# Fitting an antibody to ribosomal protein uL24

The target is large ribosomal subunit protein uL24 from Candidatus Uhrbacteria: MTIKTGDNVKILLGKDRGKVGKVVQIFPAYQKVVVEGLNMMKKHLKKRGKQAGKKIEYASPMHISNVALVGKDGKTAGRIGVSTTEKDGKIHKHRVLRHAGAEEVIE

The starting binder is an antibody Fv: VH: QVQLVQSGAEVKKPGESLKISCKGSGYTFTNNDIGWVRQKPGKGLEWVGIIDPEDGDTRYSPSFQGLVTFSADKSSSTAYLQWSSLQASDTAIYYCARLPDDLDPDSKEVWGQGTTVTVSS VL: QSVLTQPPSASGTPGQRVTISCSGGSSELRRYAFNWYQQLPATAPKLLIYNNDERQSGVSDRFSGSKSGTSASLAISGLQSVDEADYFCAAGSIPNFIFLFGGGTKLTVL

Numbering runs sequentially along each chain. All structures and binding effects here come from computation, with nothing measured.

The site centers on target residues 97 to 104, where two strands meet in a turn at Ala100 and Gly101. Beside it lie the target's charged Asp73, Lys75 and Arg79. The heavy chain approaches Lys75 and His99, while the light chain follows Gly101 through Glu104.

## The loops around target Glu103 and His99

Problem: Light-chain Tyr32 only grazes target Glu103. What does Tyr32Arg do?

Solution: Predicted affinity is much higher, and this becomes the best design so far. Arg32 also only grazes Glu103, though a positive charge near that acid plausibly helps. Light-chain Arg31 shifts from target Val105 to Thr85, and light-chain Pro95 from target Glu104 to Asp73.

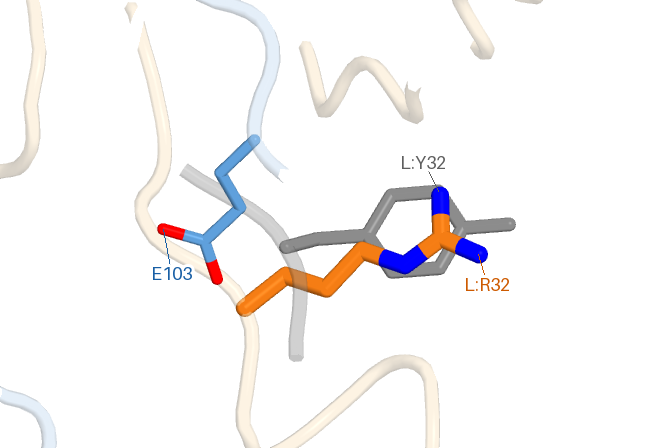
Light-chain Tyr32Arg beside target Glu103, with the old side chain gray, the new one orange and target residues blue. Dashes in these pictures mark polar contacts in a single prediction; a bond that most other predictions lack is treated as absent in the text.

Problem: Heavy-chain Asp102 forms a salt bridge with target Arg79, rests against His99 and hydrogen-bonds to the Ala100 backbone. How does Asp102Glu fare?

Solution: It is predicted to bind far worse and is dropped. Glu102 merely brushes His99, with both polar links gone. In this setting, the longer acid apparently fails to settle in.

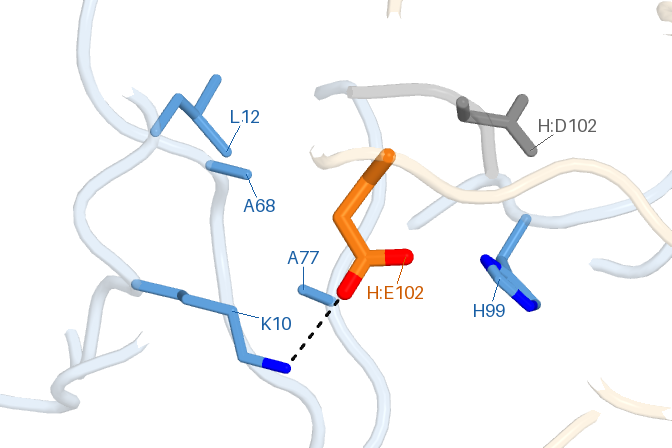
Heavy-chain Asp102Glu with target Ala68, Ala77 and His99, the old binder overlaid on the new pose.

Problem: Light-chain Gly92 makes a backbone-to-backbone hydrogen bond with target Glu103. What happens with Gly92Ser?

Solution: The change is expected to hurt badly and is discarded. No reliable pose emerges. Backbones this close may leave no room for a side chain, or the loop may need glycine's flexibility.

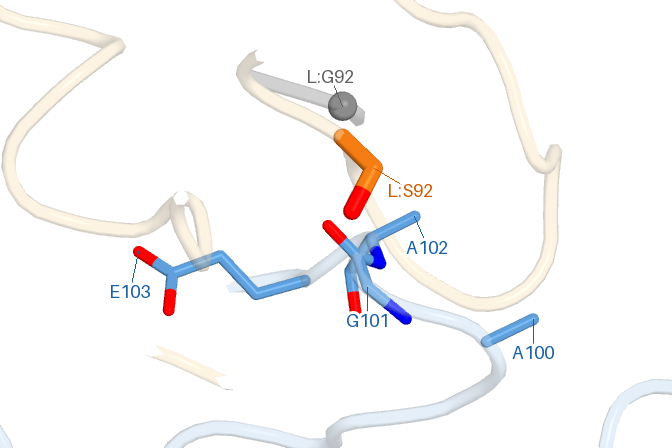
Light-chain Gly92Ser overlaid on the earlier pose, with target Ala100 through Glu103.

Problem: Heavy-chain Asp101 has only a glancing contact with target His99. What follows from Asp101Thr?

Solution: This design is expected to be a much weaker binder, with an uncertain pose, so Asp101 stays. So faint a contact does not explain the loss; the aspartate may help shape its loop.

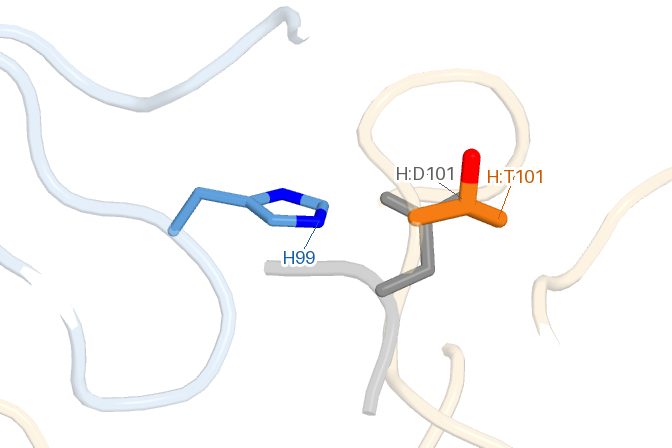
Heavy-chain Asp101Thr near target His99.

Problem: Heavy-chain Leu103 nestles against target Ala68, Ala77 and Gly78. How does Leu103Phe compare?

Solution: It is predicted to destabilize the complex severely and is set aside. Its placement is unresolved, but a rigid ring may fit these small residues less well than leucine does.

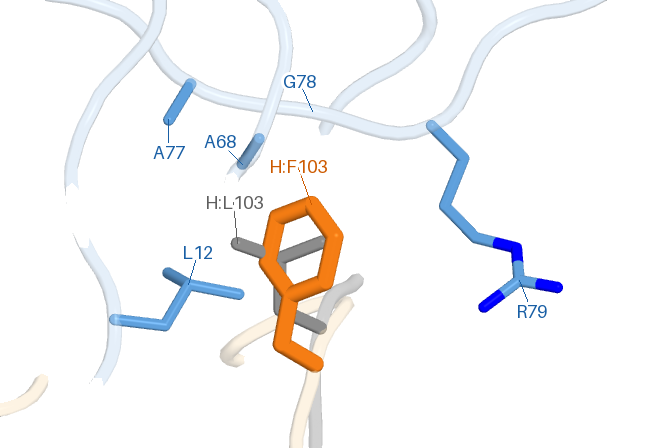
Heavy-chain Leu103Phe among target Leu12, Ala68, Ala77, Gly78 and Arg79.

## The flanks of the turn and target Arg79

Problem: Light-chain Tyr50, in the framework, skims target Arg79, while light-chain Phe97 lies against target Thr76, His99 and Ala102. What about Tyr50Phe + Phe97Ile?

Solution: Predicted affinity is far lower, no dependable pose appears, and neither change is kept. Losing Phe97's broad ring is a plausible cause, but the missing tyrosine hydroxyl could also matter.

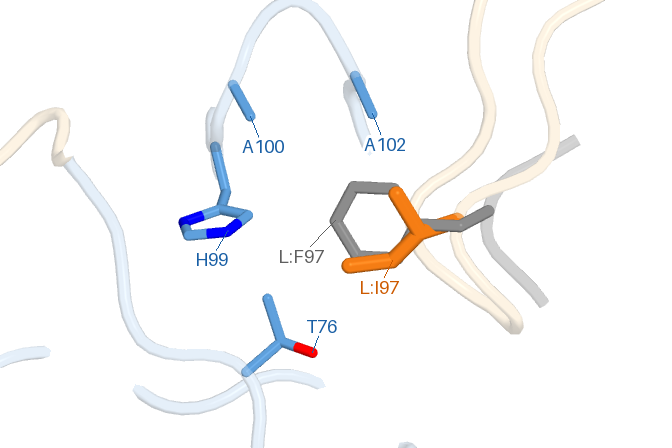
Light-chain Phe97Ile with target Thr76, His99, Ala100 and Ala102.

Problem: Light-chain Gly92 still bonds to the backbone of target Glu103. What does Gly92Met bring?

Solution: The design is predicted to bind much worse, cannot be placed with confidence and is dropped. Methionine is longer and greasier than serine, so their shared result suggests that having a side chain here is the difficulty.

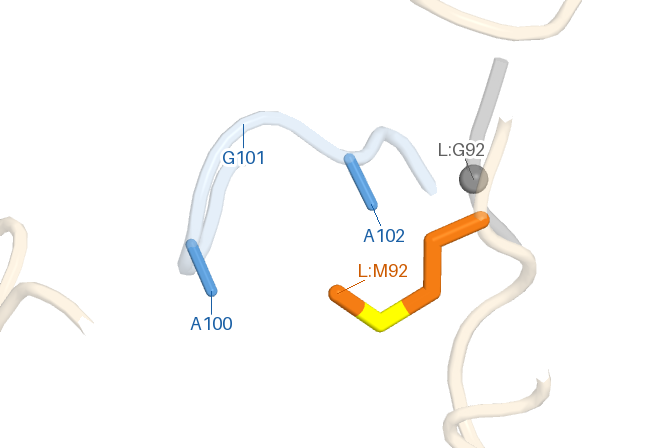
Light-chain Gly92Met beside target Ala100, Gly101 and Ala102.

Problem: Heavy-chain Asp55 forms a salt bridge with target Lys75, as light-chain Glu54 does with target Arg79. What is the effect of heavy-chain Asp55Gly + light-chain Glu54Arg?

Solution: The pair is expected to hurt greatly, leaves the pose uncertain and is rejected. One change removes an acid, and the other puts a positive charge near Arg79. Either could be responsible.

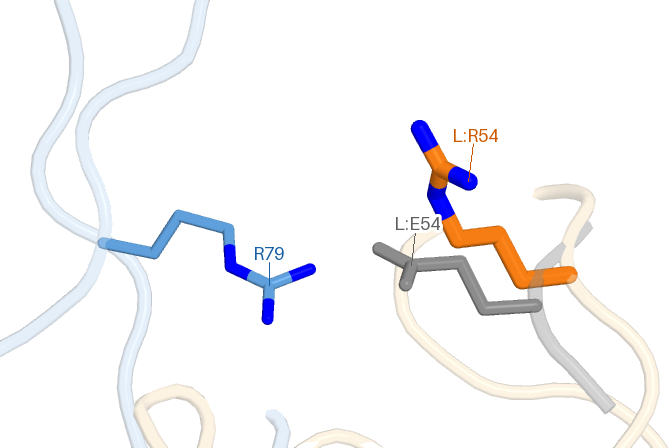
Light-chain Glu54Arg near target Arg79.

## The CDR3 loops and target residues 97 to 104

Problem: Heavy-chain Asp102 engages target Arg79, His99 and Ala100. Light-chain Ile94 touches target Thr76, Leu97 and Ala102 through Glu104, with a backbone hydrogen bond to Glu103. How does heavy-chain Asp102Glu + light-chain Ile94Leu fare?

Solution: Predicted affinity is higher, and both changes enter the best design so far. Glu102 keeps the Arg79 salt bridge and the Ala100 backbone bond while lying along target Gly78, Arg79, Arg98 and His99. Leu94 holds Ala102 through Glu104 and its backbone bond but leaves Thr76 and Leu97, and light-chain Phe97 loses Ala102.

Since Asp102Glu alone fared far worse, leucine may let the antibody sit in a way that accommodates the longer acid. Ile94Leu is never tried alone, so the credit belongs to the pair.

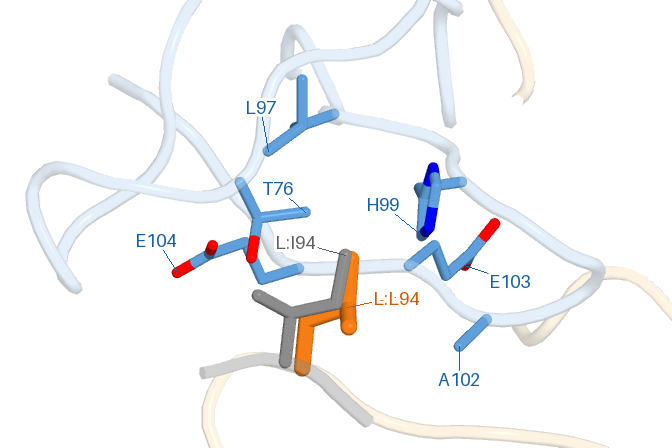
Light-chain Ile94Leu with target Thr76, Leu97, His99 and Ala102 through Glu104.

Problem: Light-chain Asn35 contacts target Gly101 and hydrogen-bonds to its backbone, while light-chain Phe99 covers target Gly101 and Ala102. What comes of Asn35Thr + Phe99Met?

Solution: This design is predicted to bind worse and is not kept. The shorter Thr35 loses the hydrogen bond, and Met99 retains only Gly101. Heavy-chain Glu102 gives up target Arg79 and Arg98 for Ala77, while heavy-chain Leu103 picks up target Lys10 and Leu12. A looser hold on the turn may let the interface slide.

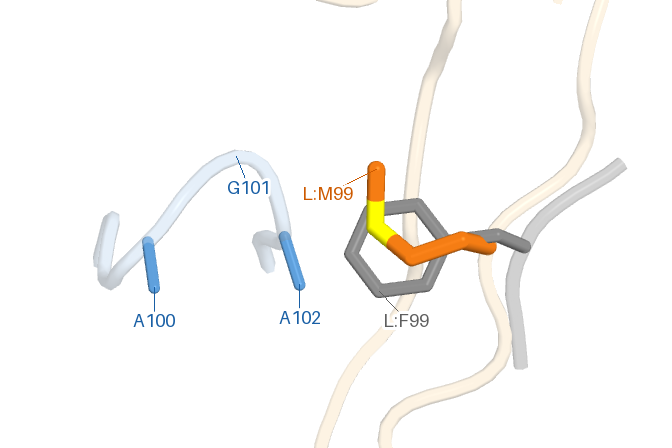
Light-chain Phe99Met beside target Ala100, Gly101 and Ala102.

Problem: Heavy-chain Glu102 pairs with target Arg79 and reaches Gly78 and Arg98 through Ala100; light-chain Gly92 bonds to target Glu103. What about heavy-chain Glu102Gln + light-chain Gly92Phe?

Solution: A far weaker binder is expected, with no trustworthy pose, and both changes are dropped. Glutamine cannot form a salt bridge, but bulk at position 92 could explain the result by itself.

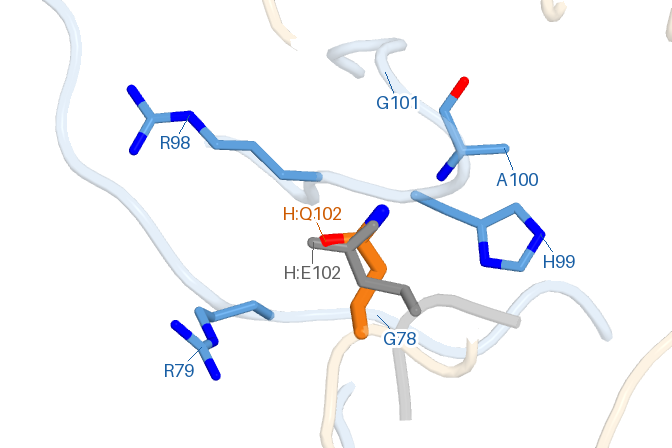
Heavy-chain Glu102Gln with target Gly78, Arg79 and Arg98 through Gly101.

## Around target Lys75, His99 and Glu103

Problem: Heavy-chain Asp57 forms a salt bridge with target Lys75, and light-chain Ser93 brushes target Ala102 and Glu103. How does heavy-chain Asp57Val + light-chain Ser93Asn compare?

Solution: Predicted affinity is much lower and the pose is unresolved, so neither is retained. Replacing a lysine's acidic partner with a hydrophobic residue is the likelier cause, though it is not isolated.

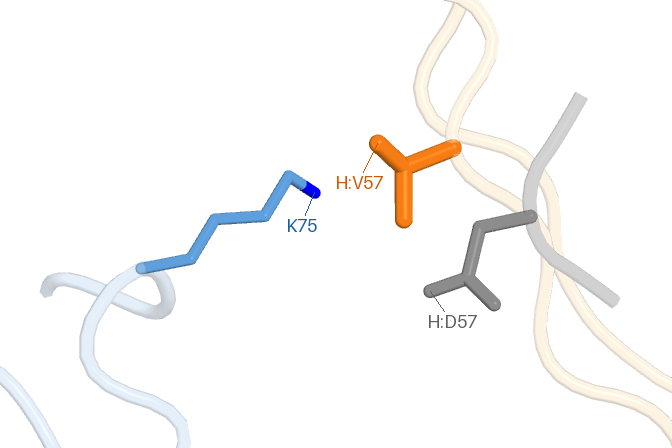
Heavy-chain Asp57Val near target Lys75.

Problem: Heavy-chain Arg59 forms a salt bridge with target Asp73 but also sits near the like-charged Lys75. Light-chain Ala33 just reaches target Glu103. What does heavy-chain Arg59Tyr + light-chain Ala33Gln do?

Solution: The combination is predicted to destabilize the complex sharply and is discarded. Without a reliable pose, the cause is unclear. Tyrosine removes the repulsion along with the salt bridge, and glutamine may crowd the light-chain side.

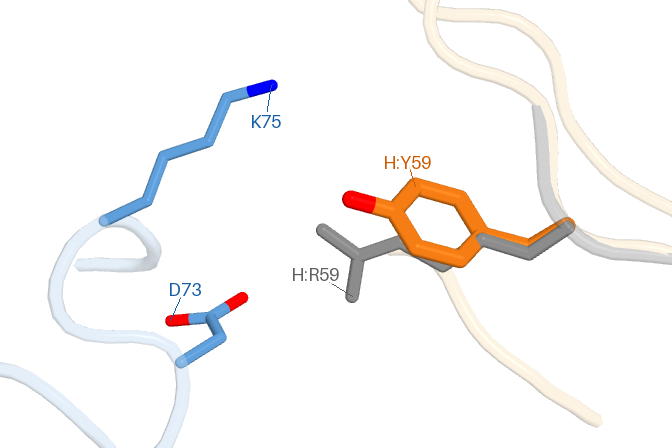
Heavy-chain Arg59Tyr overlaid on the earlier pose, with target Asp73 and Lys75.

Problem: Light-chain Gly92 keeps its backbone bond to target Glu103. How does Gly92Ser behave now that light-chain Leu94 and heavy-chain Glu102 are present?

Solution: Again it is predicted to bind far worse, with no clear placement, and glycine stays. The apparent need for glycine holds in both settings.

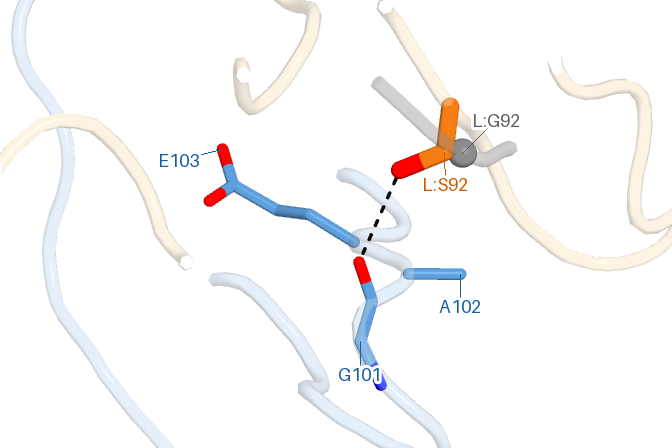
Light-chain Gly92Ser beside target Gly101, Ala102 and Glu103.

Problem: Heavy-chain Asp33 makes no consistent contact with the target. What happens with Asp33Glu?

Solution: The change is expected to help and joins the best design so far. Glu33 rests against target His99 and hydrogen-bonds to it. The extra methylene probably brings the carboxylate within reach of the histidine.

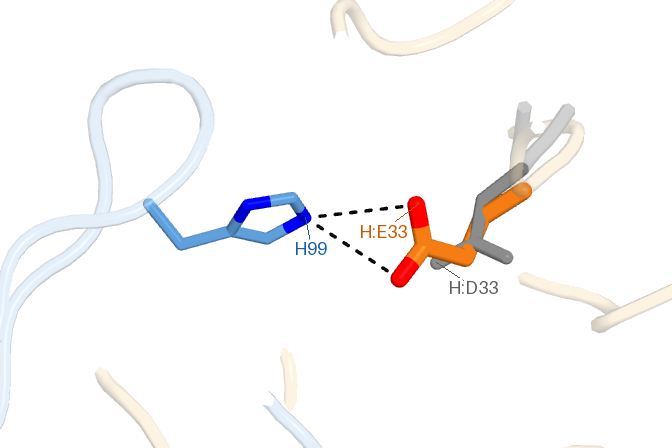
Heavy-chain Asp33Glu beside target His99.

Problem: Heavy-chain Asp55 forms a salt bridge with target Lys75. What does Asp55Glu do?

Solution: Predicted affinity is lower, so aspartate remains. The salt bridge survives, but heavy-chain Glu102 loses target Gly78. Light-chain Arg31 moves from target Thr85 to Val105, and light-chain Ala33 gains target Ala102 and Glu103. These shifts offer no clear explanation; extra length may simply add flexibility where aspartate already reaches.

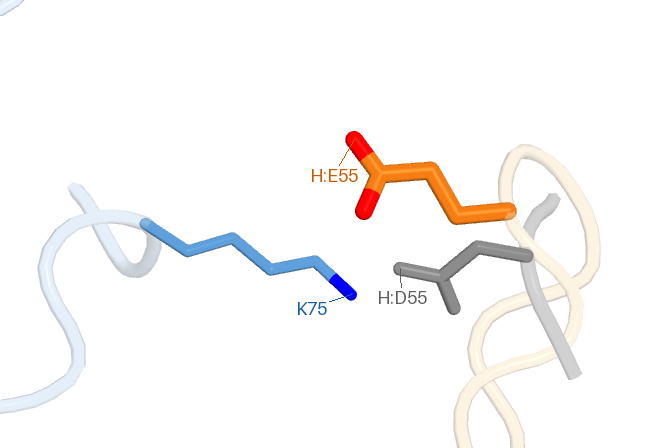
Heavy-chain Asp55Glu beside target Lys75.

Problem: Light-chain Ser93 lightly touches target Ala102 and Glu103. How does Ser93His fare?

Solution: Predicted affinity is about the same, and serine stays. His93 makes the same faint contacts, suggesting that this side chain points largely away from the target.

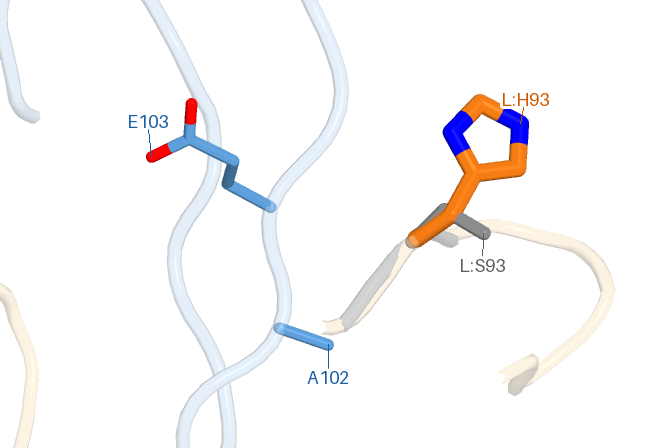
Light-chain Ser93His near target Ala102 and Glu103.

## What this target wants

The best design overall carries heavy-chain Asp33Glu + Asp102Glu and light-chain Tyr32Arg + Ile94Leu. It has a confidently modelled interface and is predicted to bind far better than the start.

Its sequence is: VH: QVQLVQSGAEVKKPGESLKISCKGSGYTFTNNEIGWVRQKPGKGLEWVGIIDPEDGDTRYSPSFQGLVTFSADKSSSTAYLQWSSLQASDTAIYYCARLPDELDPDSKEVWGQGTTVTVSS VL: QSVLTQPPSASGTPGQRVTISCSGGSSELRRRAFNWYQQLPATAPKLLIYNNDERQSGVSDRFSGSKSGTSASLAISGLQSVDEADYFCAAGSLPNFIFLFGGGTKLTVL

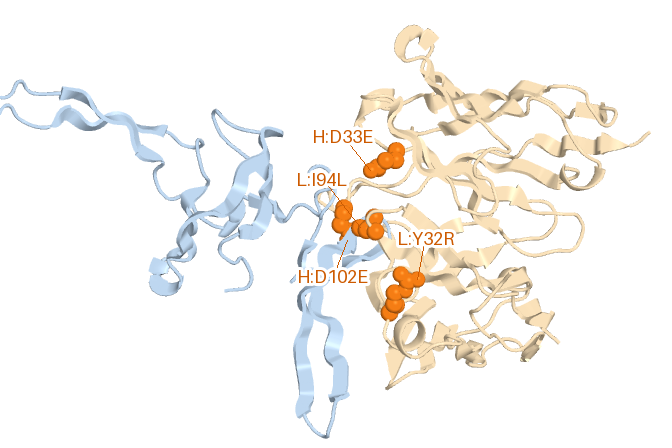
The final complex, with the target pale blue, the binder pale orange and the changed side chains as orange spheres.

The predictions favor matched charges around the turn. Target Lys75 is met by heavy-chain Asp52, Asp55 and Asp57, and target Arg79 by heavy-chain Glu102 and light-chain Glu54. Heavy-chain Arg59 pairs with target Asp73, and light-chain Arg32 lies against target Glu103. Acid length matters too: in the heavy chain, glutamate is favored at 33, aspartate at 55, and glutamate at 102 only alongside light-chain Leu94.

At the turn itself, the predictions favor close packing and backbone hydrogen bonds. Heavy-chain Leu99 and Pro100 cover target Ala100, light-chain Asn35 and Phe99 hold Gly101, light-chain Phe97 meets His99, and light-chain Gly92 and Leu94 bond to the Glu103 backbone. Nearby, heavy-chain Leu103 suits the small Ala68 and Gly78.

The predictions argue against any side chain at light-chain 92, phenylalanine at heavy-chain 103 and threonine at heavy-chain 101. Removing salt bridges or the light chain's phenylalanine rings also looks unfavorable, though that evidence comes from paired changes.